Engineer: What surface does the binder cover on this target, a DUF7716 domain-containing protein from Bacillaceae?

Target: MDSFTELKNILINAKELPWNEYLFLPIDKNWSLDSVCSVINWDQLDENELEDDGDTPKIAKENKLIYALDIATIQEIVDNAQQQRPQCWESDLFEAFLYYYYNDAFITFK

Starting binder: MSKASRNAREAILRRLHKLLQENEPLRQEFFRFRQQSPKGGEEGDIALLEALAQAAAEQGNPEAYERVLSLYLEMRAARQ

A model of the two together, with the target as the first chain:
Amino acid sequence: MDSFTELKNILINAKELPWNEYLFLPIDKNWSLDSVCSVINWDQLDENELEDDGDTPKIAKENKLIYALDIATIQEIVDNAQQQRPQCWESDLFEAFLYYYYNDAFITFK
Amino acid sequence: MSKASRNAREAILRRLHKLLQENEPLRQEFFRFRQQSPKGGEEGDIALLEALAQAAAEQGNPEAYERVLSLYLEMRAARQ
Repeated sequence: MDSFTELKNILINAKELPWNEYLFLPIDKNWSLDSVCSVINWDQLDENELEDDGDTPKIAKENKLIYALDIATIQEIVDNAQQQRPQCWESDLFEAFLYYYYNDAFITFK
Repeated sequence: MSKASRNAREAILRRLHKLLQENEPLRQEFFRFRQQSPKGGEEGDIALLEALAQAAAEQGNPEAYERVLSLYLEMRAARQ
């Protein structure tokens, strides 16, 4: 799905998203639950949908987005967080997402 | 994780995802592996690839085995 939404919607609805697509977030990395983002079907883009490097989605560059994580990994992050806290808040999911992105590991909640 | 290691890992995972789209038995193994409390990060991805190679061998699919094994070896090499 090549539409824009907010990061909180991605995290809350992760299980329903296509596992083989990729999350793109603002390049400035000042991410929040309200960050505008896109889930891109990267592997199915035509050559005219990619920059001259043959890999960067034009829609990502035009909107100043960079690749963050694949949806399959985000689904694992959310599953892991919910196993620790069955009623995860949006803020718990966001914390888990950021922790994984920067630490390459699942968070452990207190 | 270094920028080079992150880029190599991303490329490997994208090729794996394409293979899984074409191979339903391995795709089901992928989903089952994720449910067994897999490790996160690079260590988790390496363990996943090892499990998928074993599954391909058990399924008698040498082409899938070689493709997954190749990805596994690439990811291990990228750690260094």

Analyst: It covers a patch of aromatic and acidic side chains spread over helices, strands and loops. All structures and binding effects here are model predictions, so experiments might show something different.

Engineer: The starting binder is our reference. Its Arg9 forms a salt bridge with target Asp104, His17 hydrogen-bonds to target Tyr22, and Arg27 rests on target Trp19. What about tyrosine in place of Arg9 and His17, and isoleucine in place of Arg27?

Analyst: Predicted binding is greatly reduced. The pose changes: Tyr9 has no steady partner, Tyr17 meets target Phe94 and Glu95, and Ile27 meets Tyr102. The lost polar links may have helped position the binder.

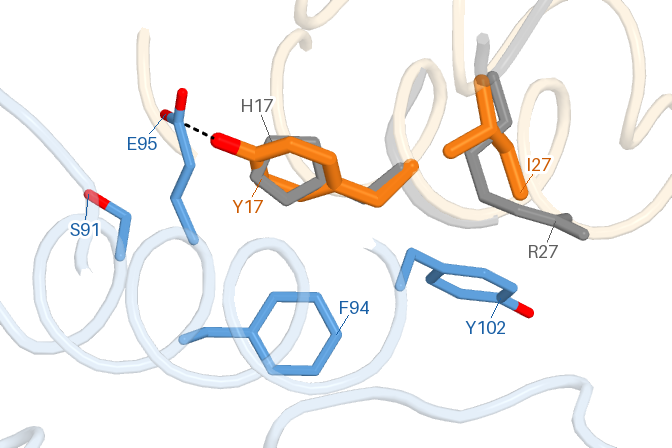
Tyrosine in place of His17 and isoleucine in place of Arg27 near target Phe94, Glu95 and Tyr102, with old side chains gray, new ones orange and target residues blue. Dashes in these pictures mark polar contacts in a single prediction; the text follows the consensus of the predictions, so the two can differ.

Engineer: Next is glutamate in place of both Leu13, which grazes target Asp70, and Gly40, which skims target Tyr100, Asp104 and Phe106.

Analyst: This design falls far behind in the prediction, with no reliable pose. Both mutations put negative charge near target aspartates, so repulsion is plausible.

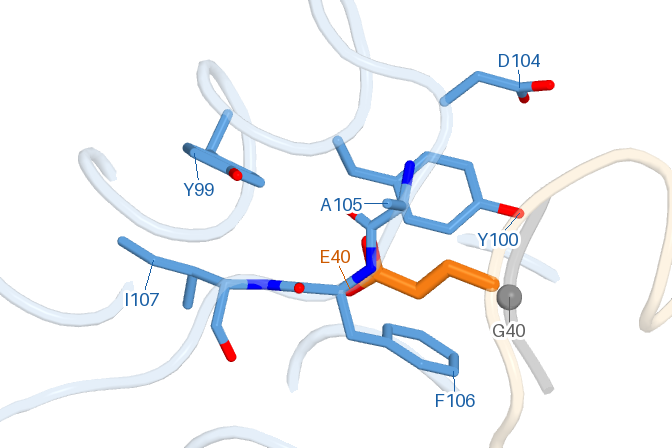
Glutamate in place of Gly40, overlaid near target Tyr100, Asp104 and Phe106.

Engineer: Arg14 lies against target Tyr22 and Trp42 and pairs with Asp43 and Asp55, while Gly41's backbone bonds to target Tyr100. Suppose we put leucine in place of Arg14, arginine in place of His17 and histidine in place of Gly41?

Analyst: That is predicted to destabilize the complex severely. No convincing pose emerges. Leucine cannot form Arg14's salt bridges, though any of the three mutations could contribute.

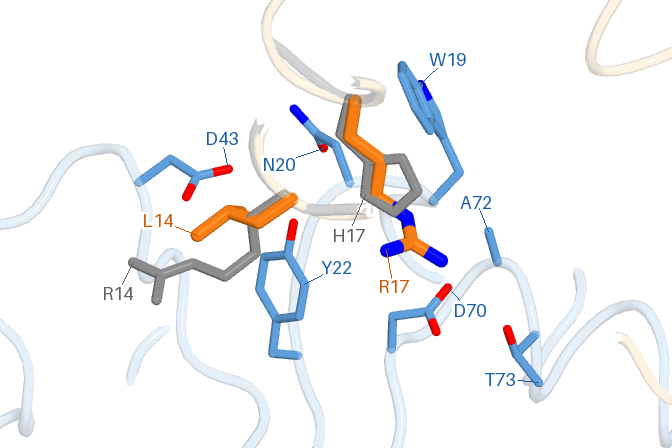
Arginine in place of His17 and leucine in place of Arg14, overlaid near target Trp19, Tyr22 and Asp43.

Engineer: And leucine in place of Arg9, aspartate in place of Glu10, and arginine in place of Pro38? Glu10 touches target Trp42 and Tyr67, near Asp55; Pro38 brushes target Phe106.

Analyst: Predicted binding is reduced. Leu9 only grazes Asp104, Asp10 keeps Tyr67 but loses Trp42, and Arg38 adds little. The lost salt bridge and packing probably outweigh small gains elsewhere.

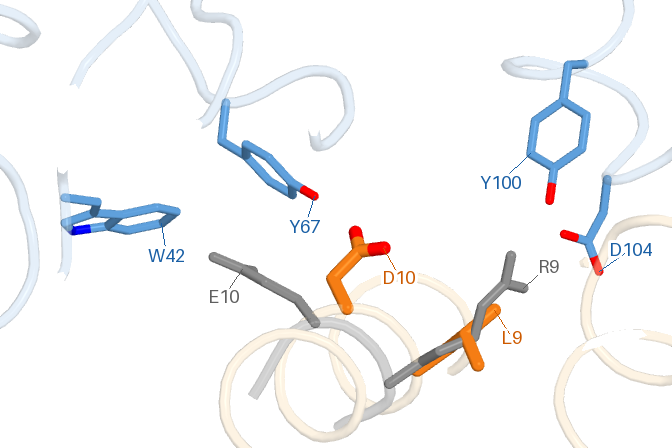
Aspartate in place of Glu10 and leucine in place of Arg9, with target Trp42, Tyr67 and Asp104.

Engineer: In the binder's loop near target Phe106, what about tyrosine in place of Pro38 and tryptophan in place of Gly40?

Analyst: The pair comes out far behind in the prediction and lacks a dependable pose. The loop may need glycine's small size or backbone freedom at 40.

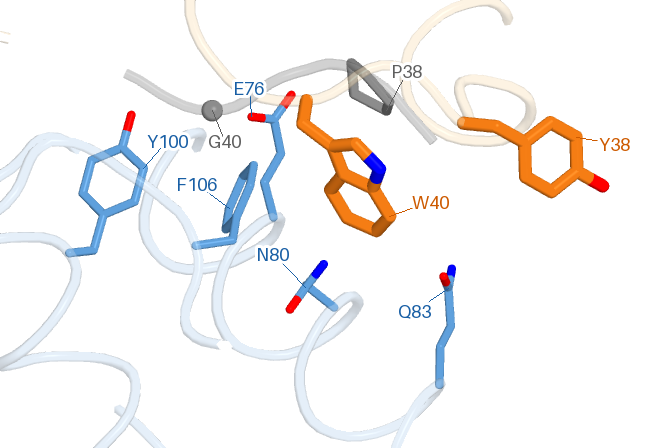
Tryptophan in place of Gly40 and tyrosine in place of Pro38, with target Glu76, Tyr100 and Phe106.

Engineer: Consider valine in place of Met1, glutamine in place of Arg14, and tyrosine in place of Phe30. Met1 skims target Asp104; Phe30 contacts target Trp19 and Ala72.

Analyst: Predicted binding is sharply reduced, and the placement is uncertain. Neutral glutamine cannot balance the target's Asp43 and Asp55, which is one likely cause.

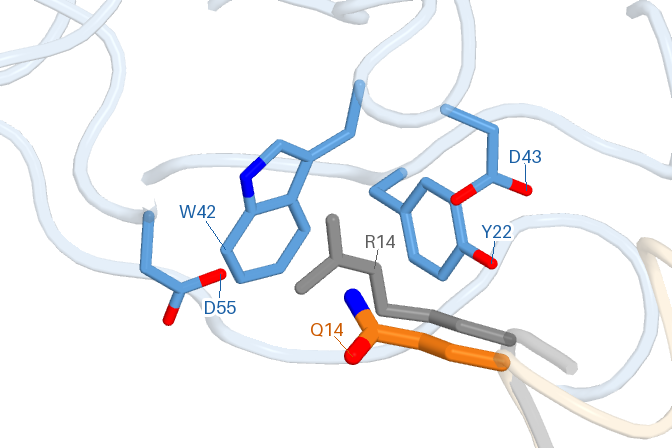
Glutamine in place of Arg14, with target Tyr22, Trp42, Asp43 and Asp55.

Engineer: How about lysine in place of Arg9, Asp104's partner, and arginine in place of Lys39, which just reaches target Phe106?

Analyst: Predicted binding is essentially unchanged, so the reference stays. Lys9 keeps the salt bridge and Arg39 remains peripheral, suggesting that either positive side chain serves at 9.

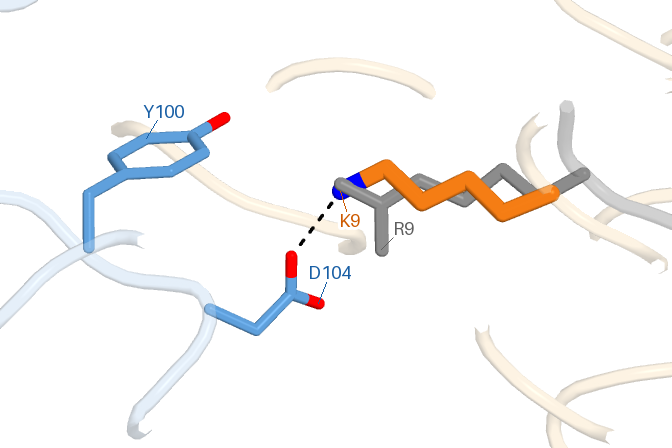
Lysine in place of Arg9, with target Tyr100 and Asp104.

Engineer: Lys18 leans on target Asp43. What happens with isoleucine in place of Lys18, asparagine in place of Arg9, and glutamine in place of Arg14?

Analyst: The prediction puts it far behind, without a credible pose. Removing so much positive charge probably suits this acidic surface poorly.

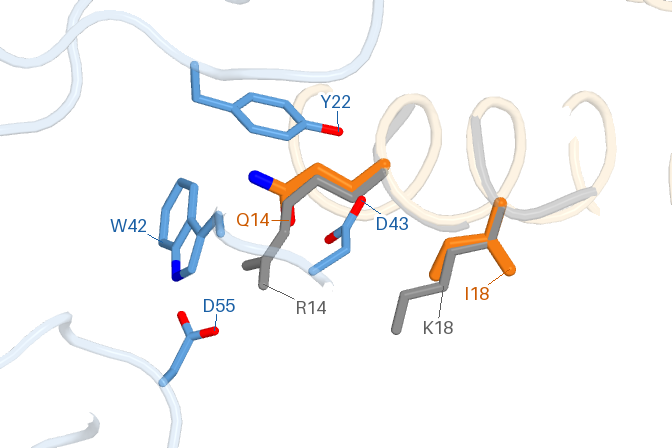
Glutamine in place of Arg14 and isoleucine in place of Lys18, overlaid near target Asp43 and Asp55.

Engineer: Arg34 hydrogen-bonds to target Gln75 and pairs with Glu76. What about methionine in place of Arg34, with tryptophan in place of both Arg27 and Gly40?

Analyst: These are predicted to destabilize the complex greatly. The binder finds no clear position, perhaps through crowding at 40 or lost polar contacts at 34.

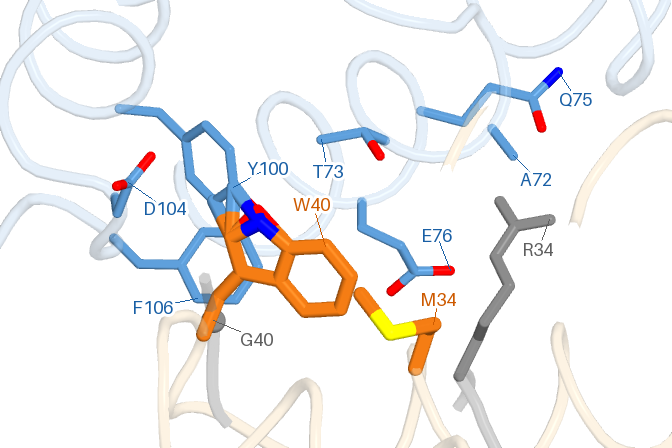
Methionine in place of Arg34 and tryptophan in place of Gly40, with target Gln75, Glu76 and Tyr100.

Engineer: Take threonine in place of Arg6, tyrosine in place of Phe31, and histidine in place of Gly40. Arg6 grazes target Tyr101, and Phe31 sits against target Trp19.

Analyst: Predicted binding is much reduced, with no trustworthy pose. Gly40 is again a suspect, although it never changes alone.

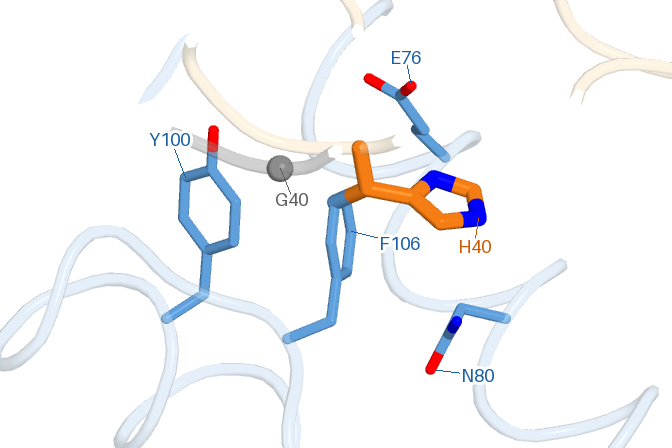
Histidine in place of Gly40, with target Glu76, Tyr100 and Phe106.

Engineer: What about arginine in place of Leu13, beside target Asp70, and tyrosine in place of both Lys18 and Gly41, which meet target Asp43 and Tyr100?

Analyst: It finishes far behind in the prediction, its pose unresolved. A ring at 41 may disturb the backbone's close approach to Tyr100.

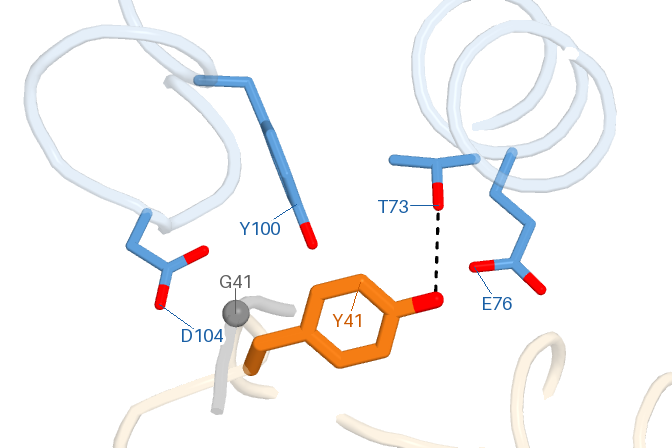
Tyrosine in place of Gly41, with target Glu76, Tyr100 and Asp104.

Engineer: Arg14, Lys18 and Arg34 all face target carboxylates. Suppose we use tyrosine in place of Arg14 and Arg34, and glycine in place of Lys18?

Analyst: Predicted binding is heavily reduced, and no firm pose appears. Those carboxylates lose their positive partners, and glycine may also loosen the binder's first helix.

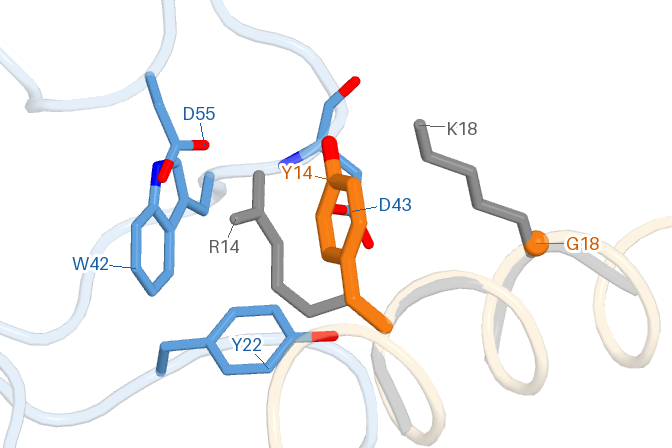
Tyrosine in place of Arg14 and glycine in place of Lys18, overlaid near target Trp42, Asp43 and Asp55.

Engineer: And isoleucine in place of Leu13, with glutamine in place of Glu42? Leu13 grazes target Asp70; Glu42's backbone bonds to target Asp104.

Analyst: Predicted binding is improved, and this becomes the reference. Ile13 fits against Asp70, while Gln42 keeps the backbone bond without a negative charge near Asp104. Either could explain the gain.

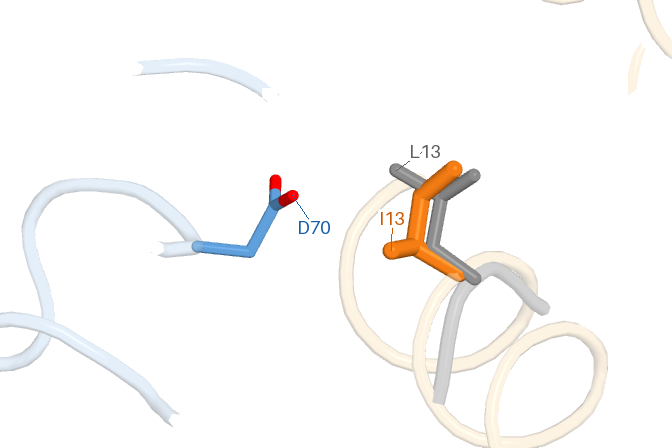
Isoleucine in place of Leu13, with target Asp70.

Engineer: Arg6 now bonds to target Tyr101's backbone, and His17 sits among target Trp19, Tyr22 and Asp70. What about leucine in place of Arg6 and isoleucine in place of His17?

Analyst: The design lands far behind in the prediction. Leu6 has no lasting contact, and Ile17 still fills its site but cannot hydrogen-bond to Tyr22. Packing alone seems insufficient.

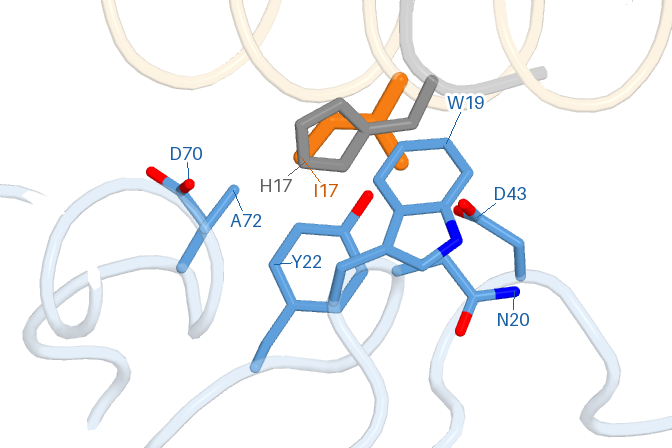
Isoleucine in place of His17, with target Trp19, Asn20, Tyr22 and Asp70.

Engineer: Next come valine in place of Glu10, arginine in place of Lys18, and glutamine in place of Arg34. The old residues lie by target Asp55, Asp43 and Glu76, respectively.

Analyst: Together they are predicted to stabilize the complex, and all three carry forward. Val10 nestles against target Tyr22, Trp42 and Tyr67, probably also relieving repulsion from Asp55. Arg18 gains a salt bridge with Asp43. Gln34 still touches Glu76 but loses that salt bridge, and Ile13 slips off Asp70, so neither contact looks essential.

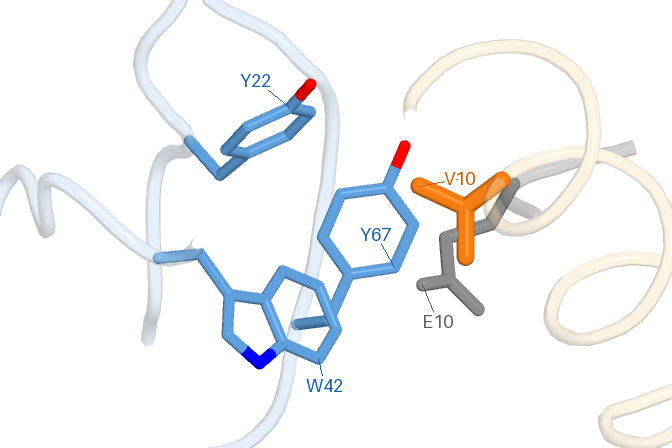
Valine in place of Glu10, with target Tyr22, Trp42 and Tyr67.

Engineer: What about glutamine in place of Lys3, alanine in place of Arg6, and leucine in place of Phe31? Lys3 has no steady partner, Arg6 contacts target Tyr67 and Tyr101, and Phe31 touches target Trp19.

Analyst: Predicted binding is reduced. Gln3 reaches target Ile66 and Tyr67's backbone, but Ala6 loses Tyr101 and Leu31 loses Trp19. Those losses apparently matter more.

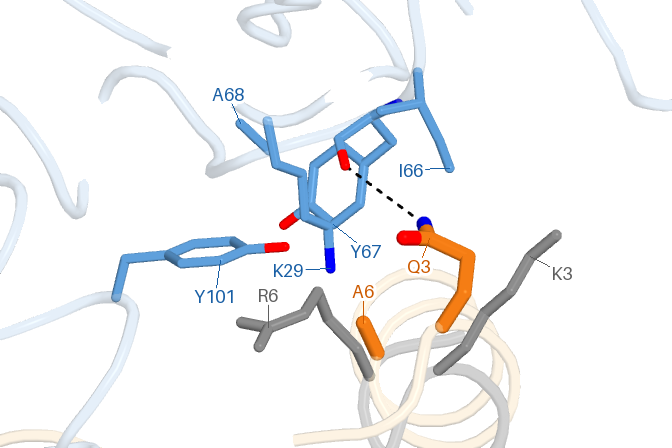
Alanine in place of Arg6 and glutamine in place of Lys3, with target Ile66, Tyr67 and Tyr101.

Engineer: Now glutamine in place of Arg14, lysine in place of His17, and leucine in place of Gln34? The first two share target Tyr22, and Gln34 touches target Glu76.

Analyst: That is predicted to destabilize the complex strongly, leaving the pose in doubt. Lysine at 17 probably replaces neither histidine's ring nor the charge lost at 14.

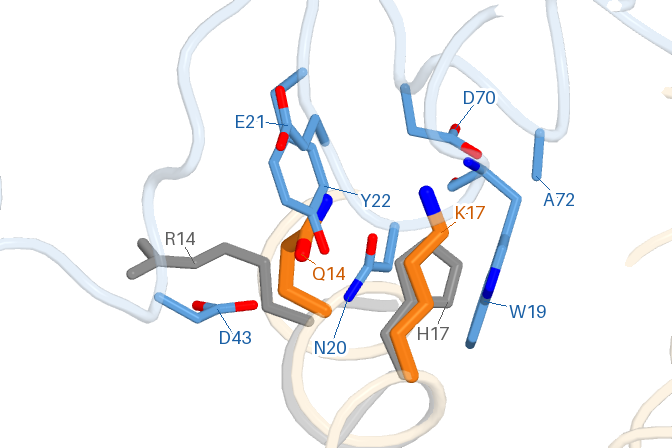
Lysine in place of His17 and glutamine in place of Arg14, overlaid near target Trp19, Tyr22 and Asp43.

Engineer: And aspartate in place of Lys3, alanine in place of Gln21, and phenylalanine in place of Pro38? Lys3 remains unpaired, Gln21 touches target Trp19 and bonds to Asn20, and Pro38 brushes target Phe106.

Analyst: This comes out ahead in the prediction and becomes the reference. Asp3 forms a salt bridge with target Lys29, and Phe38 settles against target Glu76 and Phe106, plausibly outweighing Ala21's diminished contacts. The earlier setback with tyrosine at 38 may therefore reflect the accompanying Trp40.

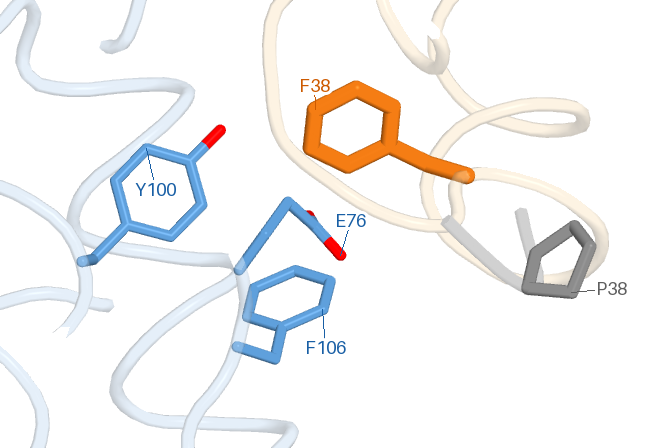
Phenylalanine in place of Pro38, with target Glu76, Tyr100 and Phe106.

Engineer: Which design is best overall?

Analyst: That last one, which is far ahead of the start in the prediction and has a confidently modelled interface.

Final binder: MSDASRNARVAIIRRLHRLLAENEPLRQEFFRFQQQSFKGGQEGDIALLEALAQAAAEQGNPEAYERVLSLYLEMRAARQ

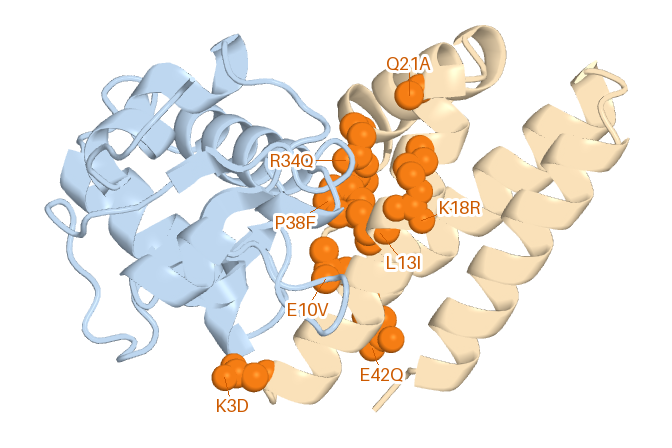
The final complex, with the target pale blue, the binder pale orange and side chains that differ from the start as orange spheres.

Engineer: So what does this target want?

Analyst: The predictions favor positive side chains facing its aspartates: Arg14 for Asp43 and Asp55, Arg18 for Asp43, and arginine or lysine at 9 for Asp104. They favor hydrogen bonds from binder His17 to target Tyr22 and from Arg6 to Tyr101. The target's aromatics suit nonpolar partners: Val10 by Tyr22, Trp42 and Tyr67, Leu20, Phe30 and Phe31 around Trp19, and Phe38 on Phe106. Binder Asp3 complements target Lys29.

They disfavor replacing binder Arg14, His17 or the glycines at 40 and 41, charging position 13, and placing acids beside the target's aspartates. Because mutations always come in groups, each individual preference remains an inference.